# Design review of a minibinder against an Acidimicrobiaceae ribonuclease

Target ribonuclease: MGVTSLSPVYIGIDEVGRGAWAGPLAVGAASGDPEAAAQVLRRRRGEGFYDSKALSAQRREVALSQLREVGISFAVGFASASEIDTVGLTQALAMAARRGLQELASRLAEPRDEQLLLLDGKTNYLEGARVETIVGGDRVHPLIAAASIAAKVARDGLMVDLDFELPYWDLSSSKGYGSRRHRCGLVWLGPSVEHRRSFRPVQELTAPASGRFFSPRSAKLDLLK

Starting binder, 90 residues: EEEEEISEEDKMDRKIREKFFVERIAGWFKDPDEEDVAAVAELMDKLMNVDDDDDEKFDEILKELKDLKDESKDPDFKKVLKKFIDLFEN

The site centred on a target helix bearing Arg180, Arg181, Arg183, Cys184, Val187 and Trp188. The binder's first helix also reached target Tyr168 and the C-terminal stretch from Leu205 to Leu224. All structures and outcomes here were computed, not measured. Each step mutated the parent, the best binder up to that point.

## 1. Arg24 and Trp28

Valine went in place of both Arg24 and Trp28 in helix 1, which had hydrogen-bonded to the target backbone at Leu189 and Val187, respectively. The change seemed to hurt predicted binding badly. No reliable pose emerged. Valine's side chain can make neither bond, though the mutations' separate effects were unresolved.

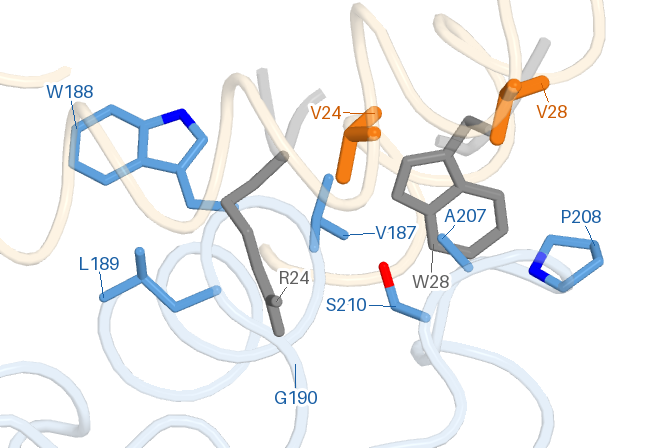
Valines in place of Arg24 and Trp28, overlaid on the parent's pose, with old side chains gray, new ones orange and target residues, including Val187 and Leu189, blue. The close-ups each come from a single predicted structure, whose polar contacts are dashed; the description keeps to bonds found in a majority of the models.

## 2. Arg24

Lysine went in place of Arg24, which had also rested against target Leu189 and Phe214. Predicted binding was down against the parent. The binder could not be placed with confidence, suggesting that arginine's branched hydrogen-bonding group mattered beyond its charge.

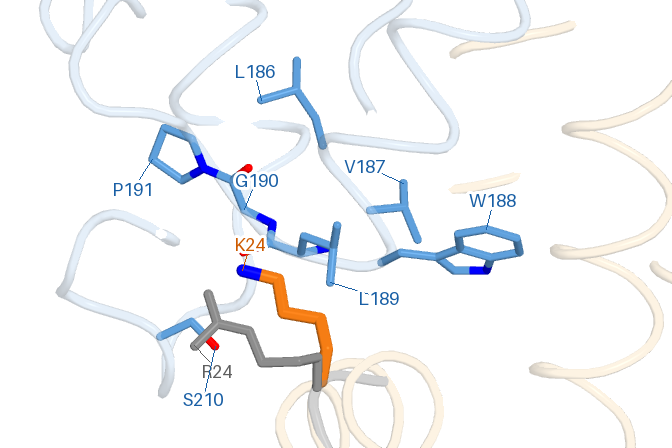
Lysine in place of Arg24, overlaid on the parent's pose near target Leu189.

## 3. Trp28

Tyrosine was tried in place of Trp28, whose rings had covered target Val187 and Leu205 through Pro208. Modelled binding held steady, and tryptophan stayed. Tyrosine kept only the hydrogen bond to Val187, while binder Arg24 gained packing against target Trp188. The broad tryptophan contact appeared dispensable.

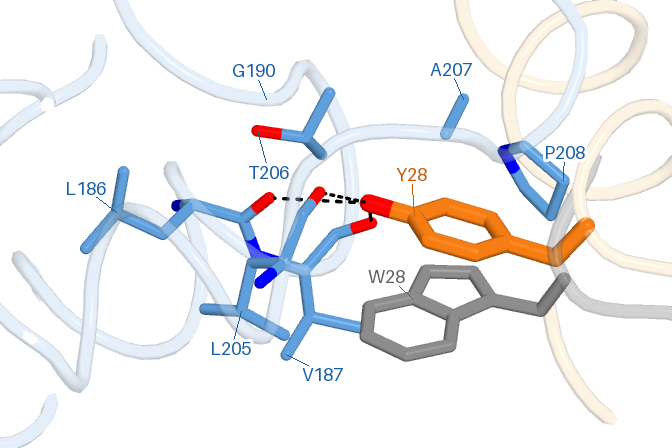
Tyrosine in place of Trp28, with target Val187 and Leu205 through Pro208.

## 4. Asp55

Phenylalanine went in place of Asp55, a helix 3 residue salt-bridged to target Arg180. As a result, predicted affinity fell. The complex had no dependable pose; a bulky nonpolar ring probably suited this charged edge poorly.

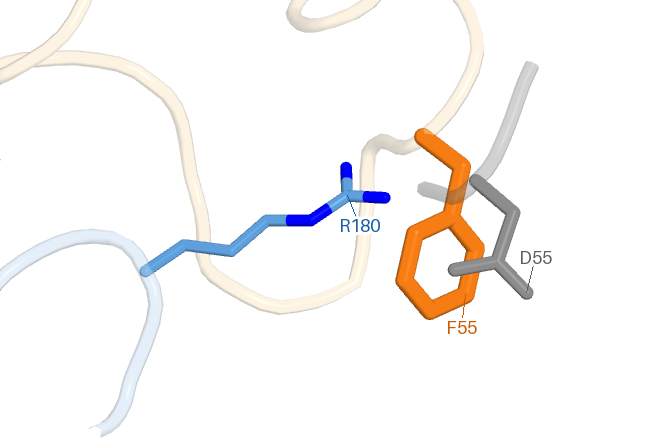
Phenylalanine in place of Asp55, with target Arg180.

## 5. Ile16

Lysine went in place of Ile16, which had nestled from helix 1 among target Tyr168, Phe214, Ala219, Lys220 and Leu223. The change seemed to hurt modelled binding. The pose became uncertain, plausibly because a charge had entered a largely hydrophobic patch beside another lysine.

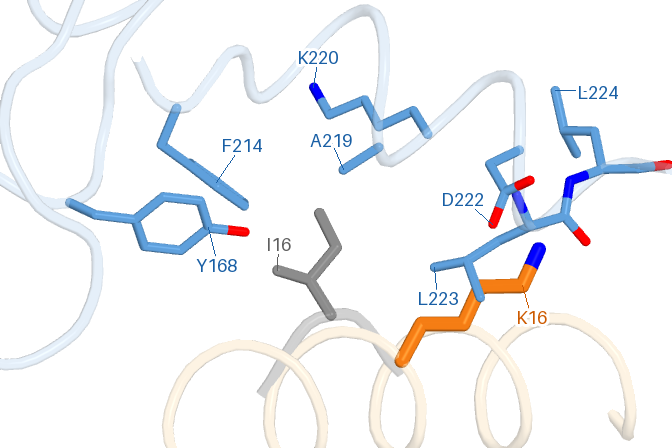
Lysine in place of Ile16, overlaid on the parent's pose near target Tyr168, Phe214 and Leu223.

## 6. Leu47

Methionine went in place of Leu47, a helix 2 residue touching target Cys184. Predicted binding was up, and this design became the parent. Methionine touched the same cysteine, so the contacts did not explain the gain; its flexible, unbranched chain may have fitted more easily.

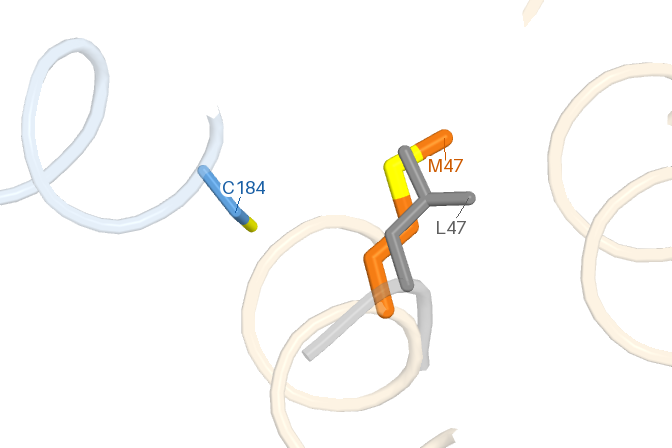
Methionine in place of Leu47, with target Cys184.

## 7. Trp28 and Met47

Valine was tried in place of Trp28, with phenylalanine in place of Met47. The tryptophan had lain on target Val187 and Leu205 through Pro208, the methionine on Cys184. Computed binding held steady, leaving the parent unchanged. Val28 made no lasting contact, Phe47 still met Cys184, and binder Arg17 and Glu18 reached target Trp188. Trp28 again looked replaceable, although the mutations could have offset each other.

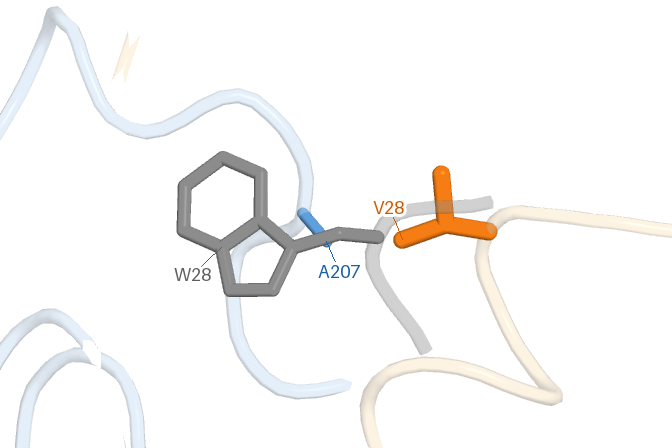
Valine in place of Trp28 near target Ala207, with the parent overlaid on the new pose.

## 8. Asp51

Serine went in place of Asp51, a loop residue that had only grazed target Arg181. Predicted affinity was neither gained nor lost, and aspartate stayed. Serine brushed target Arg180 instead, suggesting a peripheral position.

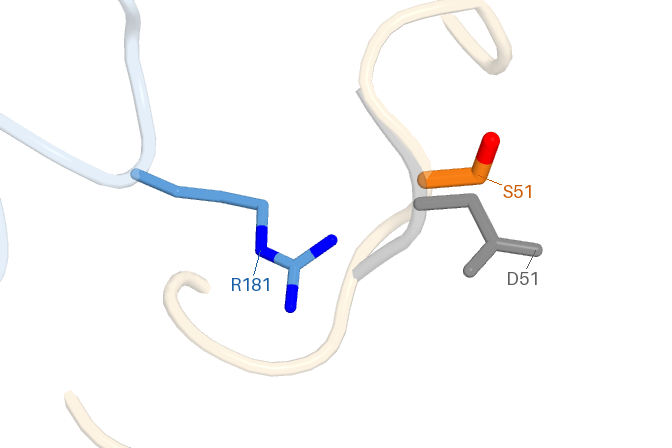
Serine in place of Asp51, with target Arg181.

## 9. Val50

Lysine went in place of Val50, another loop residue in light contact with target Arg181. The change seemed to hurt predicted binding. Lysine found no stable partner, and binder Asp13 and Lys19 lost contacts with target Tyr168 and Leu223, respectively. Repulsion from the nearby target arginines may have contributed.

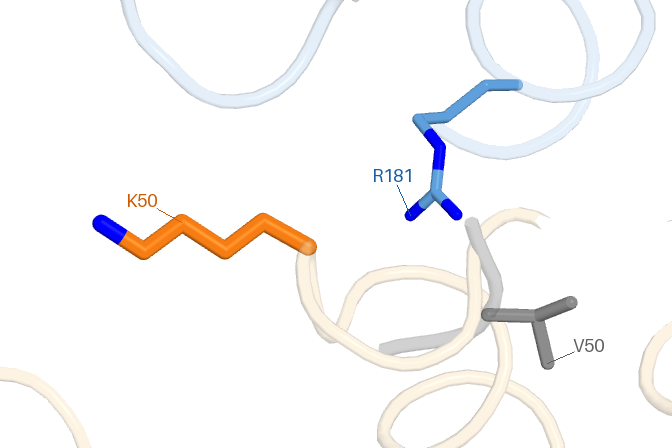
Lysine in place of Val50 near target Arg181, with the parent overlaid on the new pose.

## 10. Met44

Arginine went in place of Met44 in helix 2, which had packed against target Cys184 and Trp188. Predicted binding was sharply up against the parent, and the mutation was kept. Arginine touched only Trp188, perhaps drawing on the attraction between a cation and an aromatic ring. Helix 1 contacts also rearranged, with Ile16 reaching target Pro216 and Arg24 losing its bond to target Leu189, so the gain may not have been purely local.

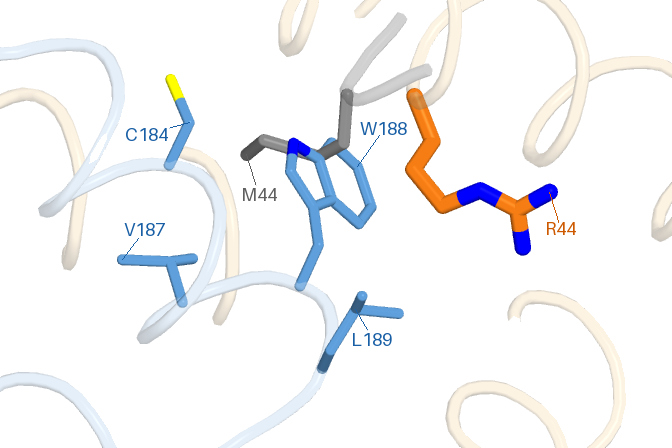
Arginine in place of Met44, with target Cys184 and Trp188.

## 11. Arg44

Valine was tried in place of Arg44, the partner of target Trp188. Modelled binding dropped. Valine touched target Cys184, Val187 and Trp188, while binder Asp13 let go of target Tyr168. Hydrophobic packing apparently could not substitute for arginine's reach or charge.

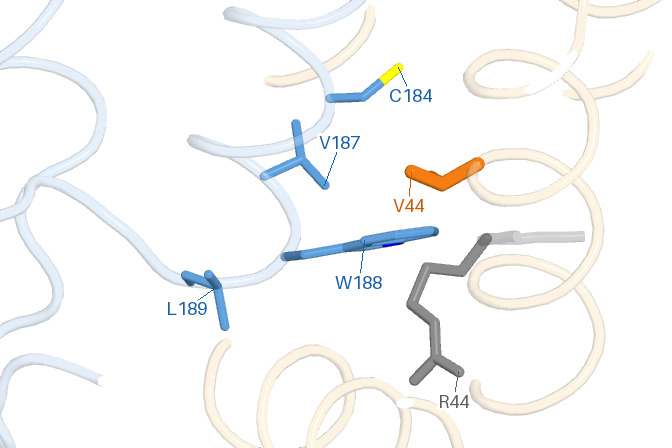
Valine in place of Arg44, with target Cys184, Val187 and Trp188.

## 12. Phe88

Leucine went in place of Phe88 in helix 4, which had contacted target Cys184, Val187 and Trp188. Computed affinity was essentially unchanged, and phenylalanine stayed. Leucine retained the latter two contacts, so a smaller hydrophobic residue seemed sufficient.

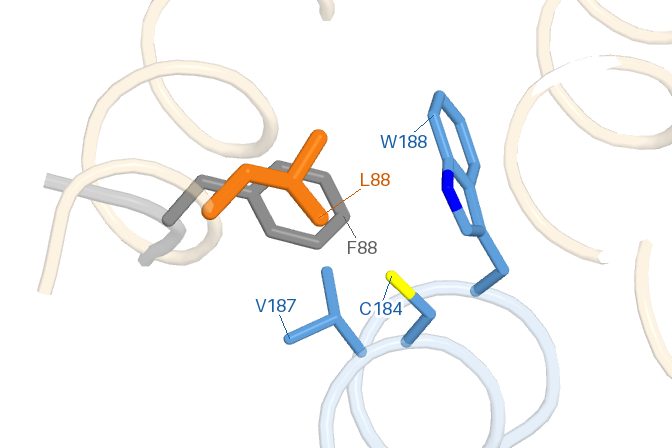
Leucine in place of Phe88, with target Cys184, Val187 and Trp188.

## 13. Arg17 and Leu87

Phenylalanine went in place of both Arg17 in helix 1 and Leu87 in helix 4. The arginine had touched target Tyr168; the leucine had met target Val187 and Leu205, its backbone hydrogen-bonding to Arg183. The change seemed to help predicted binding, and both mutations were carried forward.

Phe17 added target Leu189, while Phe87 kept the earlier contacts and extended to target Trp21, Leu186 and Pro201. Wider hydrophobic coverage was the likely reason, but neither mutation was tested alone.

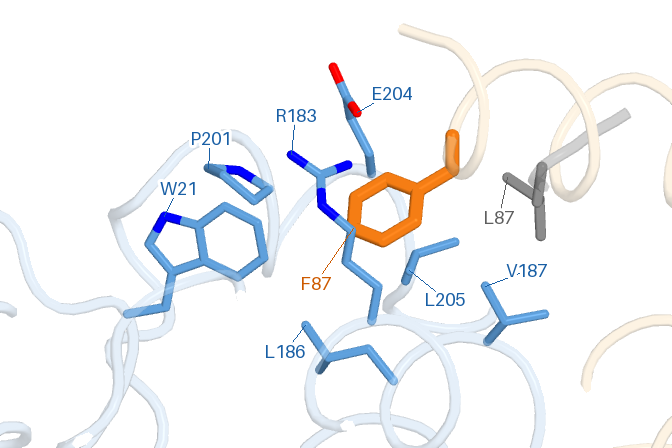
Phenylalanine in place of Leu87, with target Trp21, Leu186, Pro201 and Leu205.

## 14. Asp52

Glutamate went in place of Asp52, a loop residue with a salt bridge to target Arg181 and a backbone hydrogen bond to Arg180. Predicted binding was flat against the parent, which was retained. Glutamate traded the bridge for hydrogen bonds to both arginines' backbones and approached the like charge of target Asp170. These effects may have cancelled.

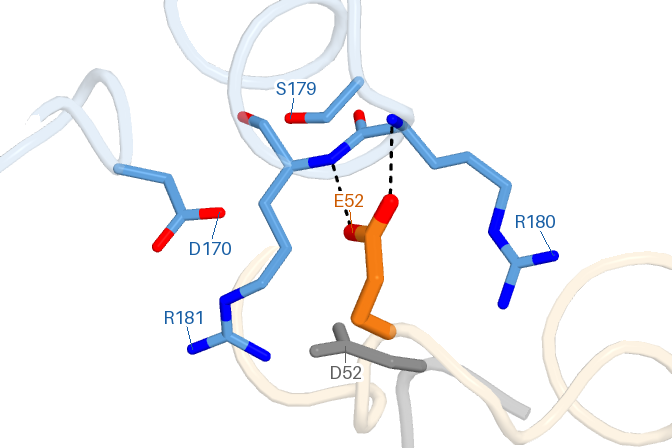
Glutamate in place of Asp52, with target Asp170, Arg180 and Arg181.

## 15. Glu23

Tyrosine was tried in place of Glu23 in helix 1, which had paired with target Arg212 but sat near Asp222. Modelled binding held steady, and glutamate stayed. Tyrosine lay against Arg212; this packing and relief from repulsion possibly balanced the lost salt bridge.

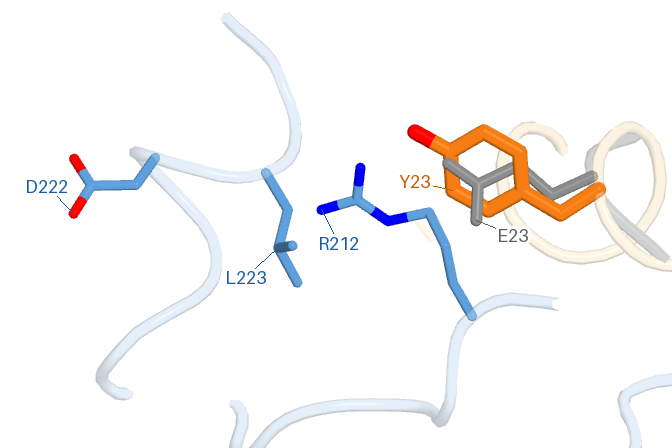
Tyrosine in place of Glu23, with target Arg212 and Asp222.

## 16. Phe20 and Arg44

Glutamine went in place of Phe20 in helix 1, and alanine in place of Arg44. The phenylalanine had touched target Leu189 and Arg212 through Phe214, the arginine Trp188. As a result, predicted affinity fell. The binder shifted, with Gln20 keeping only Phe214 and Ala44 still meeting Trp188. Losing either the aromatic ring or the long cationic chain could have been responsible.

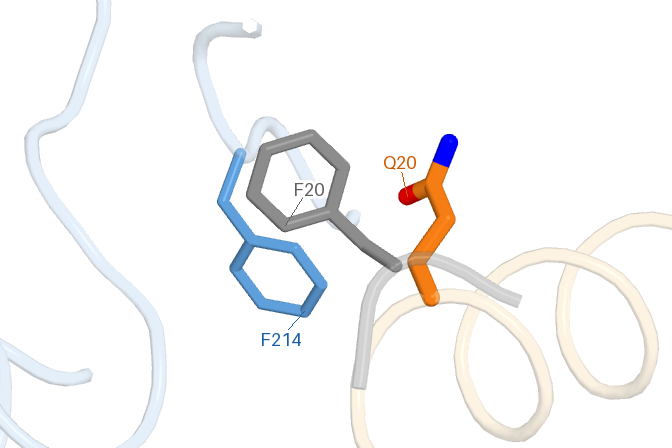
Glutamine in place of Phe20 near target Phe214, with the parent overlaid on the new pose.

## 17. Asp55

Glutamate went in place of Asp55, still salt-bridged to target Arg180. The change seemed to do nothing for predicted binding and was not kept. Glutamate made no persistent target contact, suggesting that the loss in step 4 reflected more than a missing bridge.

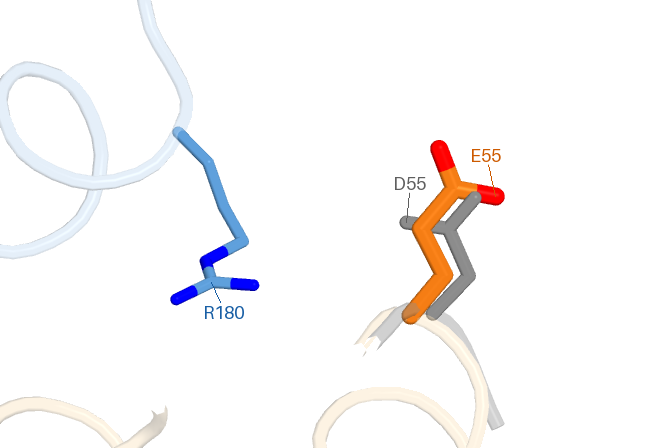
Glutamate in place of Asp55, with target Arg180.

## What the predictions favored

The best design came from step 13. It carried Phe17, Arg44, Met47 and Phe87, and was predicted to bind far better than the starting binder, through a confidently modelled interface.

Final binder: EEEEEISEEDKMDRKIFEKFFVERIAGWFKDPDEEDVAAVAELRDKMMNVDDDDDEKFDEILKELKDLKDESKDPDFKKVLKKFIDFFEN

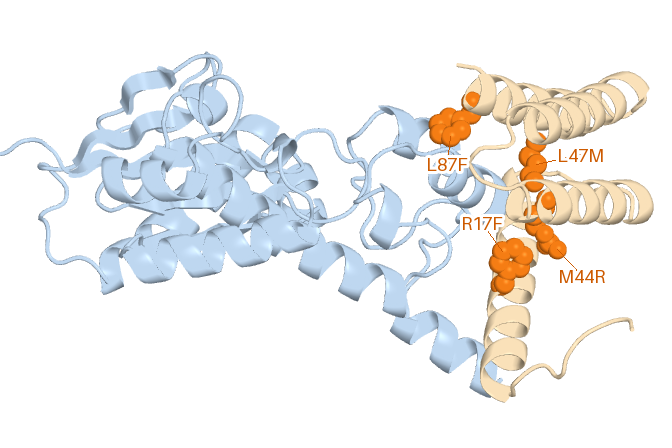
The final complex, with the target pale blue, the binder pale orange and side chains that differ from the start as orange spheres.

The predictions favored surrounding target Trp188 and its hydrophobic neighbours. Arginine at binder position 44 gave the largest gain, methionine outperformed leucine at 47, and position 88 accepted phenylalanine or leucine. Phenylalanines at 17 and 87 helped as a pair. Helix 1 appeared to need a hydrophobic residue at 16, arginine at 24 and, less certainly, an aromatic ring at 20.

Binder positions 23, 28 and 51 tolerated the alternatives described, apart from the double valine mutation, and either acidic residue served at 52 and 55 beside the target's arginines. The predictions argued against lysine at 16, 24 or 50, a short hydrophobic side chain at 44, and a bulky nonpolar ring at 55.